Side-chain replacements in a minibinder against a DUF1036 protein

The target was a DUF1036 domain-containing protein from Pseudomonadota. Its binding site was a tryptophan-rich patch formed by a short helical stretch and the loops around it, and the binder was an 89-residue minibinder that faced this patch with its strands and loops.

Target sequence: MHPLAIDETSSAIEVDPRELYHSTDIEITPNARYRFAASGKWKDSWITCGPEGWWGWLLQKRNRLPGRRVFLLCGVVGKDEKRAFPIGSACEWSAPPEAAEWSDRQLYFFANDWPDKYGNNHPLEPEKGGPLRVVVTRLS

Starting binder sequence: GVRLRLAYVVEEEEFVSRIYQVTNEDGEELYADVSREKESGLFNILVVNIFDPDDLDGFTLLAAAANLEGTWDEIVARGVEIIKEKFAQ

The two are predicted to dock like this:
């Protein structure tokens, strides 16, 4: 697990949508600002989508990040659901100063889904538009 | 034959959902949640079994389709066909 230097961009991370917490091996630095960029596709039982996910009003209330799209790409620090944040195709996000007090500062990714429904998720082969890939750049 | 009834309309900032009850001759009911994203004009279908019409949190998802092009009528008809297949199982 390594922090990013300022202006460093990670290698592409292929996110497995079956994992509740997909490990990045990136340590979040308190107060640092990051840019996330994602592309590719992944699939639940029925629907192939990109990192913005797809919407279903009845389903969104029970997602790990409630009220946000199903299969929205999300990040989380230290496997603490209170530290989860939306990513989608692109976002900038700043680690709070409170992260200095966190015992686990590893960044994880997840597909926004119901906590008990990950077994039916599928990474996709390149010919079907997969895998879902994310790069992380530290801006400051 | 099935009977189709528009049971719920949900309007959100980004999309509109029209949830149709579909009833077969035996009185079994399934629902098609047909929604359209306002910006893209694309549709999603969720086929659900709703256990309590007054509590929409109580449901089971049986099928879904997303990013569909068409008109409201075409997409609703597709949802009804998926439900007919579920009734036949």
């Amino acid at each position: 697990m390594h922090p990013l230097a300022i202006d460093e961009t990670s290698s592409a991370i292929e996110v497995d949508p079956r994992e509740l917490y997909h490990s990045t091996d990136i340590e979040i630095t308190p107060n640092a600002r990051y840019r996330f960029a994602a592309s590719g596709k992944w699939k639940d039982s029925w629907i192939t989508c990109g990192p913005e996910g797809w919407w279903g009003w009845l389903l969104q209330k029970r997602n790990r990040l409630p009220g946000r799209r199903v299969f929205l790409l999300c990040g989380v620090v230290g496997k603490d659901e209170k530290r989860a944040f939306p990513i989608g195709s692109a976002c900038e996000w700043s680690a709070p100063p409170e992260a200095a007090e966190w015992s686990d500062r590893q960044l994880y990714f997840f597909a926004n889904d119901w906590p008990d429904k990950y077994g039916n998720n599928h990474p996709l082969e390149p010919e079907k538009g997969g895998p879902l890939r994310v790069v992380v750049t530290r801006l400051s | 034959g099935v009977r189709l009834r528009l049971a719920y309309v949900v309007e959100e900032e980004e999309f509109v959902s029209r949830i149709y009850q579909v009833t077969n001759e035996d009185g079994e009911e399934l629902y098609a949640d047909v929604s359209r994203e306002k910006e893209s004009g694309l549709f999603n279908i969720l086929v659900v079994n709703i256990f309590d019409p007054d509590d929409l949190d109580g449901f089971t998802l049986l099928a879904a389709a997303a990013n569909l092009e068409g008109t409201w009528d075409e997409i609703v008809a597709r949802g009804v066909e998926i439900i007919k297949e579920k009734f036949a199982q």

On the target, the helical part of the site comprised W57, L58, L59, K61 and R62, and the loops supplied W46, I47, T48, W54, W55, G56, R69 and W114. The surface was thus largely hydrophobic, with a few positive charges. All structures and outcomes described here were computed, and none was tested by experiment. Each variant was made from, and compared with, the best design up to that point, called the reference.

The first variant carried F59W, in the binder loop between strands 4 and 5, and what happened to predicted binding was that it stayed put. Phenylalanine had rested against target L58, L59 and W114, and tryptophan kept the same partners. Nearby, binder S17 and D33 gained hydrogen bonds to target W57, while binder I19 and V48 gave up some hydrophobic contact. The larger ring apparently fitted without adding anything overall, and the starting design remained the reference.

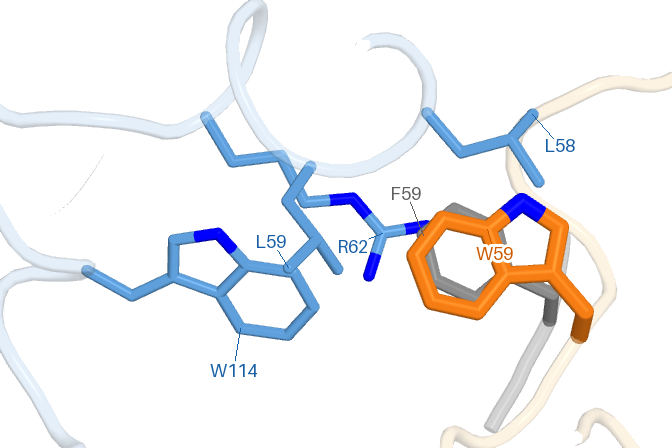
F59W is shown with target L58, L59, R62 and W114, with the old side chain in gray, the new one in orange and the target residues in blue. Here and below, any dashes link polar atoms that lie close in one sampled model; the description keeps to bonds found in a majority of the models.

A64I, on strand 5 of the binder, left predicted binding flat against the reference. Alanine already touched target W46 and I47, and the longer isoleucine also reached W54. A salt bridge appeared elsewhere, between binder E14 and target R69. There seemed to be room for a branched hydrophobic group, but the added contacts brought no clear benefit, and alanine stayed.

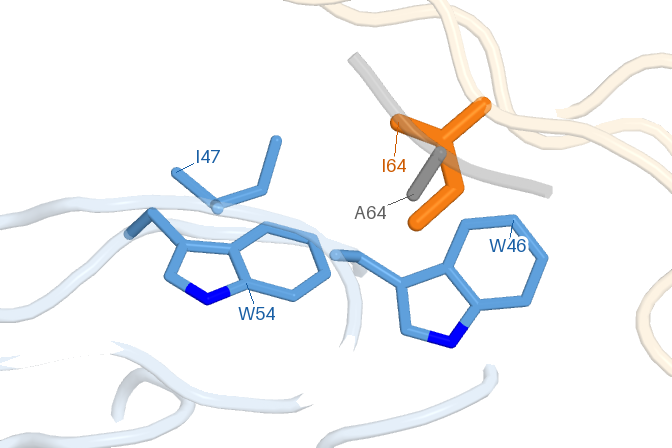
A64I is shown with target W46, I47 and W54.

For the D33F variant, on strand 3, modelled affinity stayed level. Aspartate had touched target L58, whereas phenylalanine lay against both W57 and L58. Meanwhile binder E37 and N44 lost their packing against target W55, and binder V48 drew away from target L58. An aromatic ring suits such hydrophobic neighbours, so a local gain may have been cancelled by these losses. The replacement was not kept.

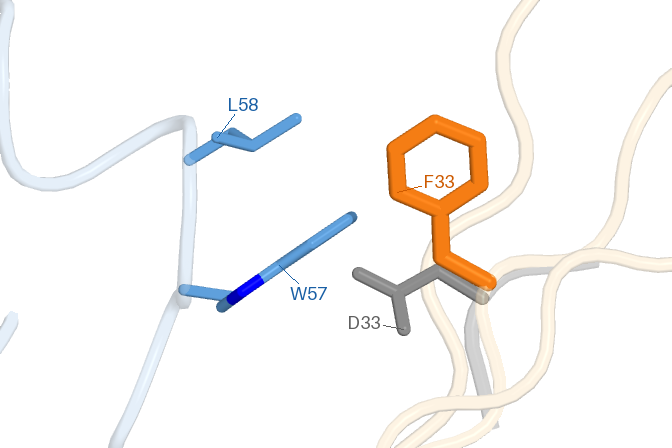
D33F is shown with target W57 and L58.

With A63D, on strand 5, predicted binding held about where it was. Alanine only grazed target W46, and aspartate did the same. Burying a charge is usually costly, so this tolerance suggested a partly exposed position at the rim of the interface. The reference was unchanged.

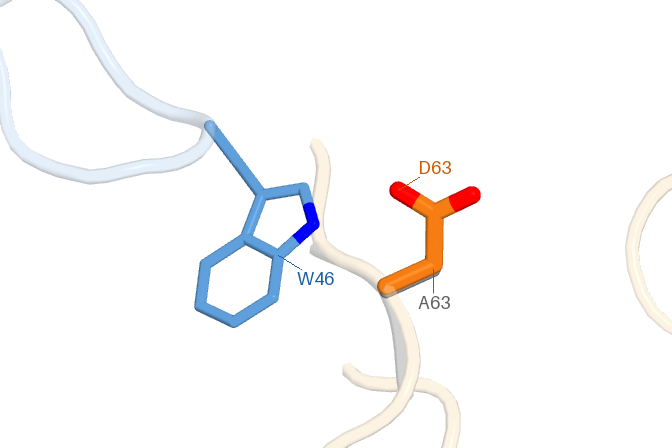
A63D is shown with target W46.

L61P, in the binder loop leading into strand 5, sent predicted binding far above the reference. Leucine had contacted target W46 and L59, and proline kept both while also reaching W114. Further off, binder S17 and D33 came against target W57, with D33 forming a hydrogen bond, while binder I19, L46 and V48 lost contact with target W57, W54 and L58, respectively. Proline rings stack well on tryptophan and also restrict the backbone, so a better fit and a steadier loop were both plausible reasons. This variant became the reference.

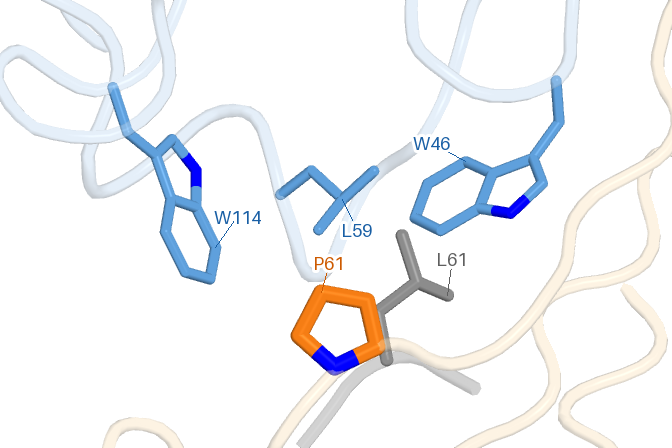
L61P is shown with target W46, L59 and W114.

For the D33N variant, computed affinity fell steeply. Like aspartate, asparagine hydrogen bonded to target W57 and lay against W57 and L58, and the only contact lost was between binder E37 and target W55. The replacement removed a negative charge with little change in shape, but uncharged phenylalanine had been tolerated here in the starting design, so charge alone was an incomplete answer. The contacts did not explain a drop this large, and aspartate stayed.

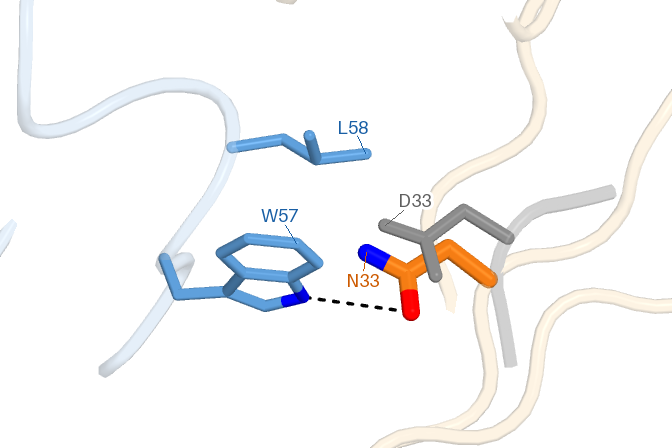
D33N is shown with target W57 and L58.

What happened with D33E, at the same position, was that predicted binding stayed put. Glutamate, longer by one carbon, touched target G56, W57 and L58 and hydrogen bonded to the backbone of the last two. A carboxylate is a natural partner for the free amide groups at the start of a helix. Binder Y8 and E12 also met target W57, and binder F15 met target G56. These gains may have been offset, since binder S17 left target W57, binder A66 left target W54, and binder L62 lost a backbone hydrogen bond to target W46. The L61P design remained the reference.

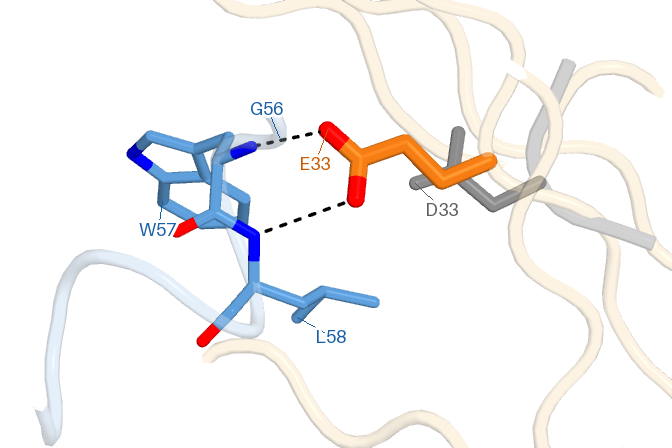
D33E is shown with target G56, W57 and L58.

F15E+F59L, on strand 2 and in the loop after strand 4, brought predicted binding down. Binder F15 had touched target W55 and W57, and glutamate kept only W55. At binder position 59, leucine held on to target L58 and W114 but no longer reached target L59. Binder S17 and D33 also lost their hold on target W57, although binder I19 and V48 regained contact with the helix. Either the new charge or the smaller loop side chain could have been responsible, and the pair was set aside.

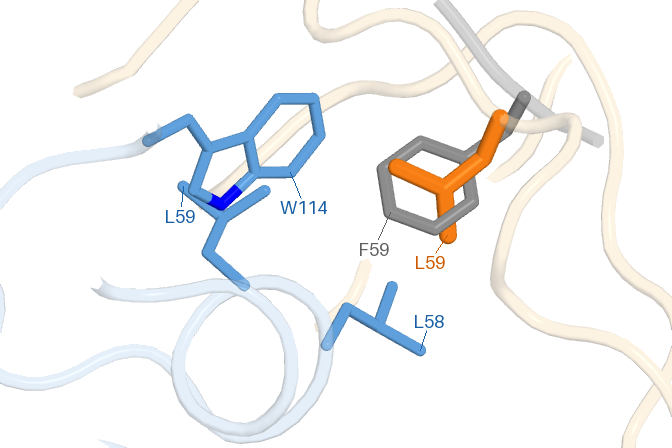
F59L is shown with target L58, L59 and W114.

For the D33E+A63V variant, on strands 3 and 5, predicted affinity rose. Glutamate again added contact with target G56 and bonded to the backbone of W57 and L58, with the same losses elsewhere as before. Binder Y8 and E12 again met target W57, and this time E12 also hydrogen bonded to it. Valine, like the alanine it replaced, merely brushed target W46. Since D33E alone had been neutral against the same reference, valine appeared to help, at least alongside glutamate. Its own contacts did not show how, though its preference for strands was one possibility. Both replacements joined L61P in the new reference.

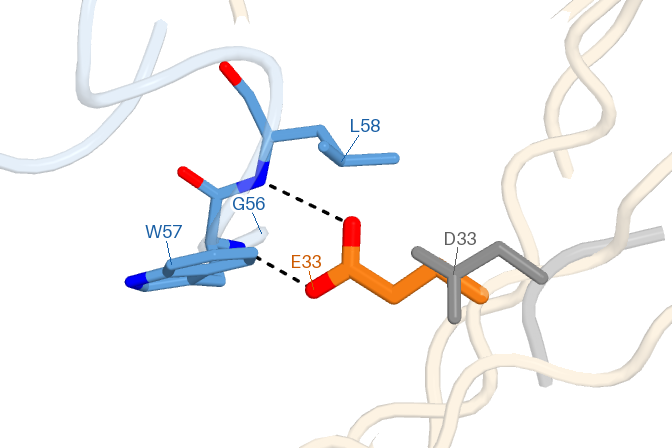
D33E, one replacement of the pair, is shown with target G56, W57 and L58.

With F15K, on strand 2, predicted binding went down. In this reference the phenylalanine spanned target W55, G56, W57 and Q60, whereas lysine touched only W55. Binder E12 lost its contact and hydrogen bond with target W57, and the salt bridge from binder E14 to target R69 disappeared, although binder S35 and A66 gained contact with target W55 and W54, respectively. A long, positive side chain may have disturbed the acidic binder residues working near that arginine. It was not adopted.

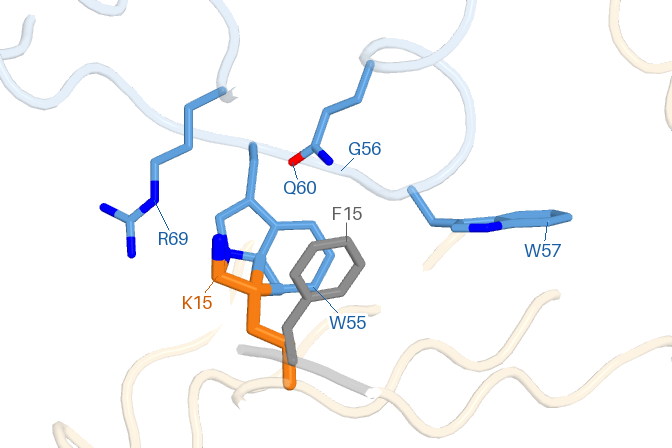
F15K is shown with target W55, G56, W57, Q60 and R69.

P61V, in the binder loop before strand 5, lowered modelled binding relative to the reference. Proline had sat among target W46, L59 and W114, but valine reached only W46. Binder F15 also left target G56, binder F51 left target W57, and binder S35 lost a backbone hydrogen bond to target W55. Valine is hydrophobic and similar in size to proline, which suggested that the ring's shape or its backbone restraint mattered. Proline was retained.

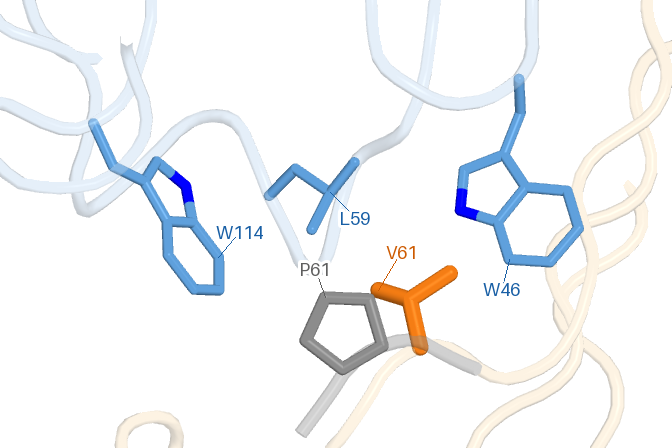
P61V is shown with target W46, L59 and W114.

For the F59N+L62F variant, in that loop and on strand 5, expected affinity fell. Binder F59 had contacted target L58, L59, R62 and W114, and binder L62 had skimmed target W46, but neither new side chain made lasting contact. Binder P61 and A64 came away from target W46 as well, and binder E12 lost its hydrogen bond to target W57. A small polar asparagine would be a poor cover for a hydrophobic patch, but its effect could not be separated from that of L62F. Neither was carried forward.

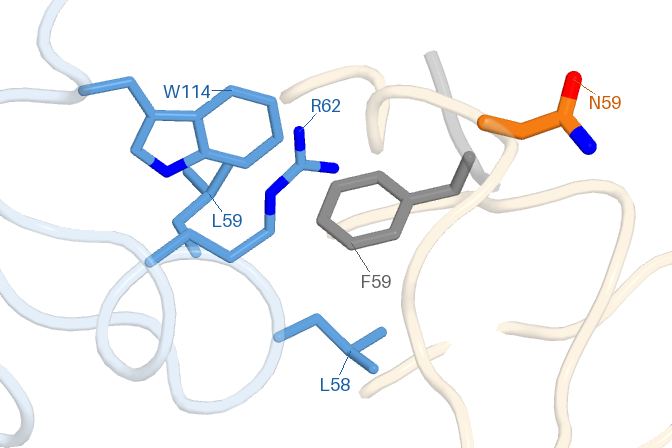
F59N is shown with target L58, L59, R62 and W114.

What happened to predicted binding with V63L, on strand 5, was that it held steady. Leucine, like valine, made only glancing contact with target W46, and nothing shifted elsewhere. Any benefit at this position was therefore probably not unique to valine, which stayed in the reference.

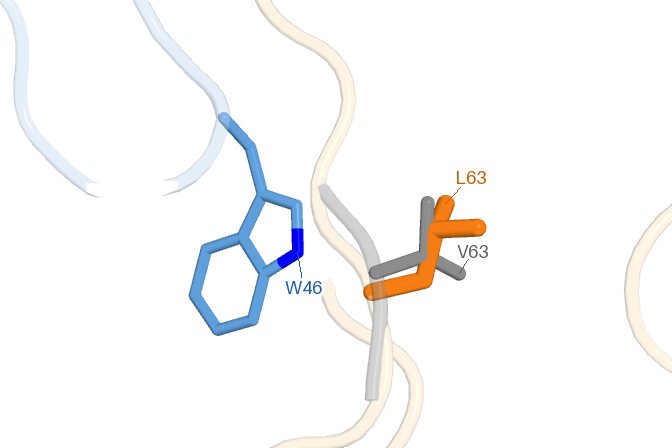
V63L is shown with target W46.

P61M on the binder took predicted binding below the reference. Methionine preserved this loop position's contacts with target W46 and L59 but missed W114, much as the original leucine had. Of the four residues seen here, only proline reached that tryptophan, which supported the inference that its compact, rigid ring fitted this spot particularly well. The reference kept proline.

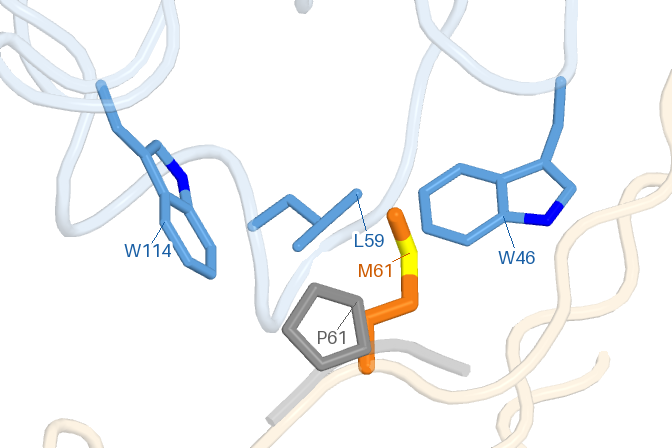
P61M is shown with target W46, L59 and W114.

For the I50S variant, in the loop just after strand 4, computed affinity stayed level. Neither isoleucine nor serine had a persistent partner on the target. Exchanging a hydrophobic side chain for a small polar one presumably mattered little because the position lay outside the interface. The replacement was not kept.

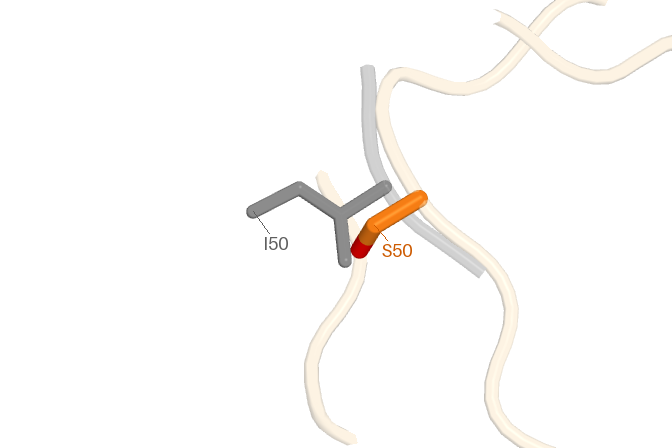
I50S is shown, with no target residue near enough to be drawn.

With E33F+S35F, both on strand 3, predicted binding went far down. Binder E33 had bonded to the backbone of target W57 and L58, and binder S35 had made a backbone hydrogen bond to target W55. The variant could not be placed reliably on the target, so its contacts were unknown. Two bulky rings on the same face of a strand may have crowded a closely fitted region. Phenylalanine at position 33 had been tolerated in the starting design, but the background had since changed and S35F was not tried alone, so neither could be singled out. The pair was dropped.

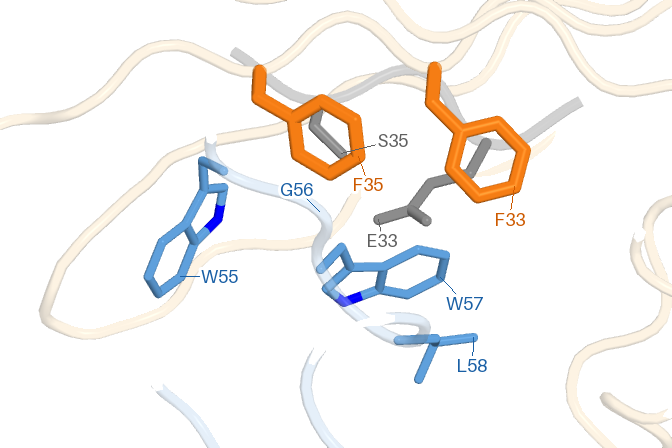
E33F+S35F is shown with target W55, G56, W57 and L58.

I19K, on strand 2 of the binder, put predicted binding far below the reference. Isoleucine had nestled against target W57 and L58, while the lysine variant gave no trustworthy arrangement of the complex. A likely reason was the cost of stripping water from a charged group to place it against hydrophobic side chains. Isoleucine stayed.

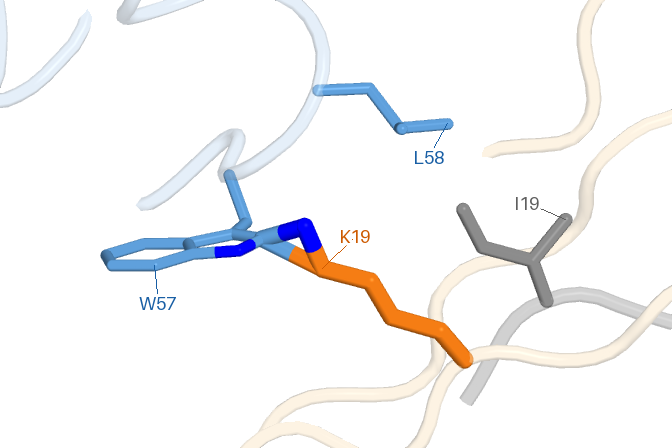
I19K is shown with target W57 and L58.

For the F15A variant, also on strand 2, predicted affinity rose. Alanine gave up the ring's contacts with target G56, W57 and Q60 and kept only W55. Around that tryptophan, binder E12 and E14 made new contacts and binder E37 gained a hydrogen bond to its backbone, while binder S35 lost its bond and binder N44 its packing. Binder F51 also left target W57. Lysine had likewise touched only W55 yet fared worse, so losing the ring could not by itself explain either result. A small, uncharged residue may have let its neighbours settle around target W55. This variant became the reference.

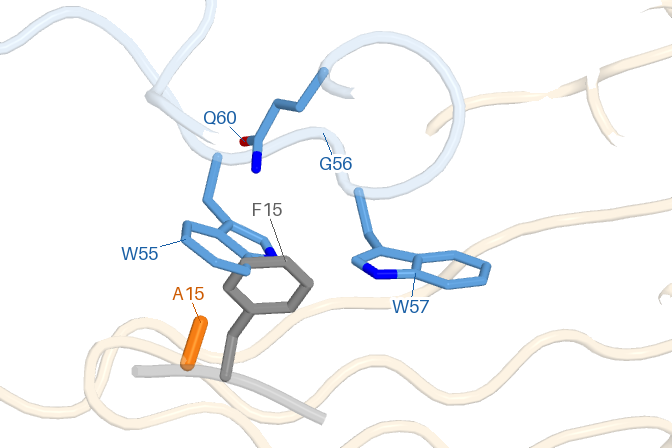
F15A is shown with target W55, G56, W57 and Q60.

The best design overall was therefore F15A+D33E+L61P+A63V. Its predicted binding was far better than that of the start, and its interface was modelled with confidence.

Final binder sequence: GVRLRLAYVVEEEEAVSRIYQVTNEDGEELYAEVSREKESGLFNILVVNIFDPDDLDGFTPLVAAANLEGTWDEIVARGVEIIKEKFAQ

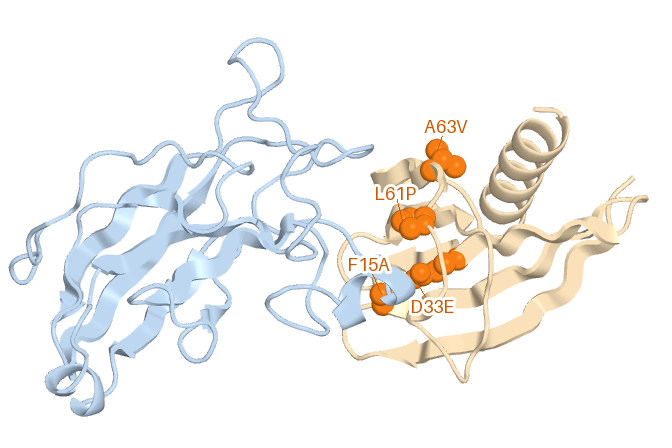
The whole final complex is shown with the target in pale blue, the binder in pale orange and the side chains that differ from the start as orange spheres.

Taken together, the predictions favored a binder that covered the target's tryptophans and leucines with closely fitted hydrophobic groups. The clearest preference was for proline at binder position 61, against target W46, L59 and W114, where leucine, valine and methionine all did less well. Beside it, position 59 accepted either phenylalanine or tryptophan, while both paired variants that removed its aromatic ring fared worse. Position 19 favored hydrophobic isoleucine against target W57 and L58, and binder Y8, V10, L46, V48, F51 and L56 completed the cover over the helix. Alanines at binder positions 64 and 66 sufficed near target I47.

Among the polar contacts, the predictions favored an acidic residue at binder position 33, best as glutamate reaching the backbone of target W57 and L58, accompanied by valine or leucine at binder position 63. Near target W55 they favored a small, neutral residue at binder position 15, with binder S17, E37 and N44 supplying hydrogen bonds and binder E14 and E37 pairing with target R69. The binder changes to avoid were lysine at 15 or 19, asparagine at 33, and bulky rings at 33 and 35 together. Extra bulk at 59 or 64 brought no predicted gain.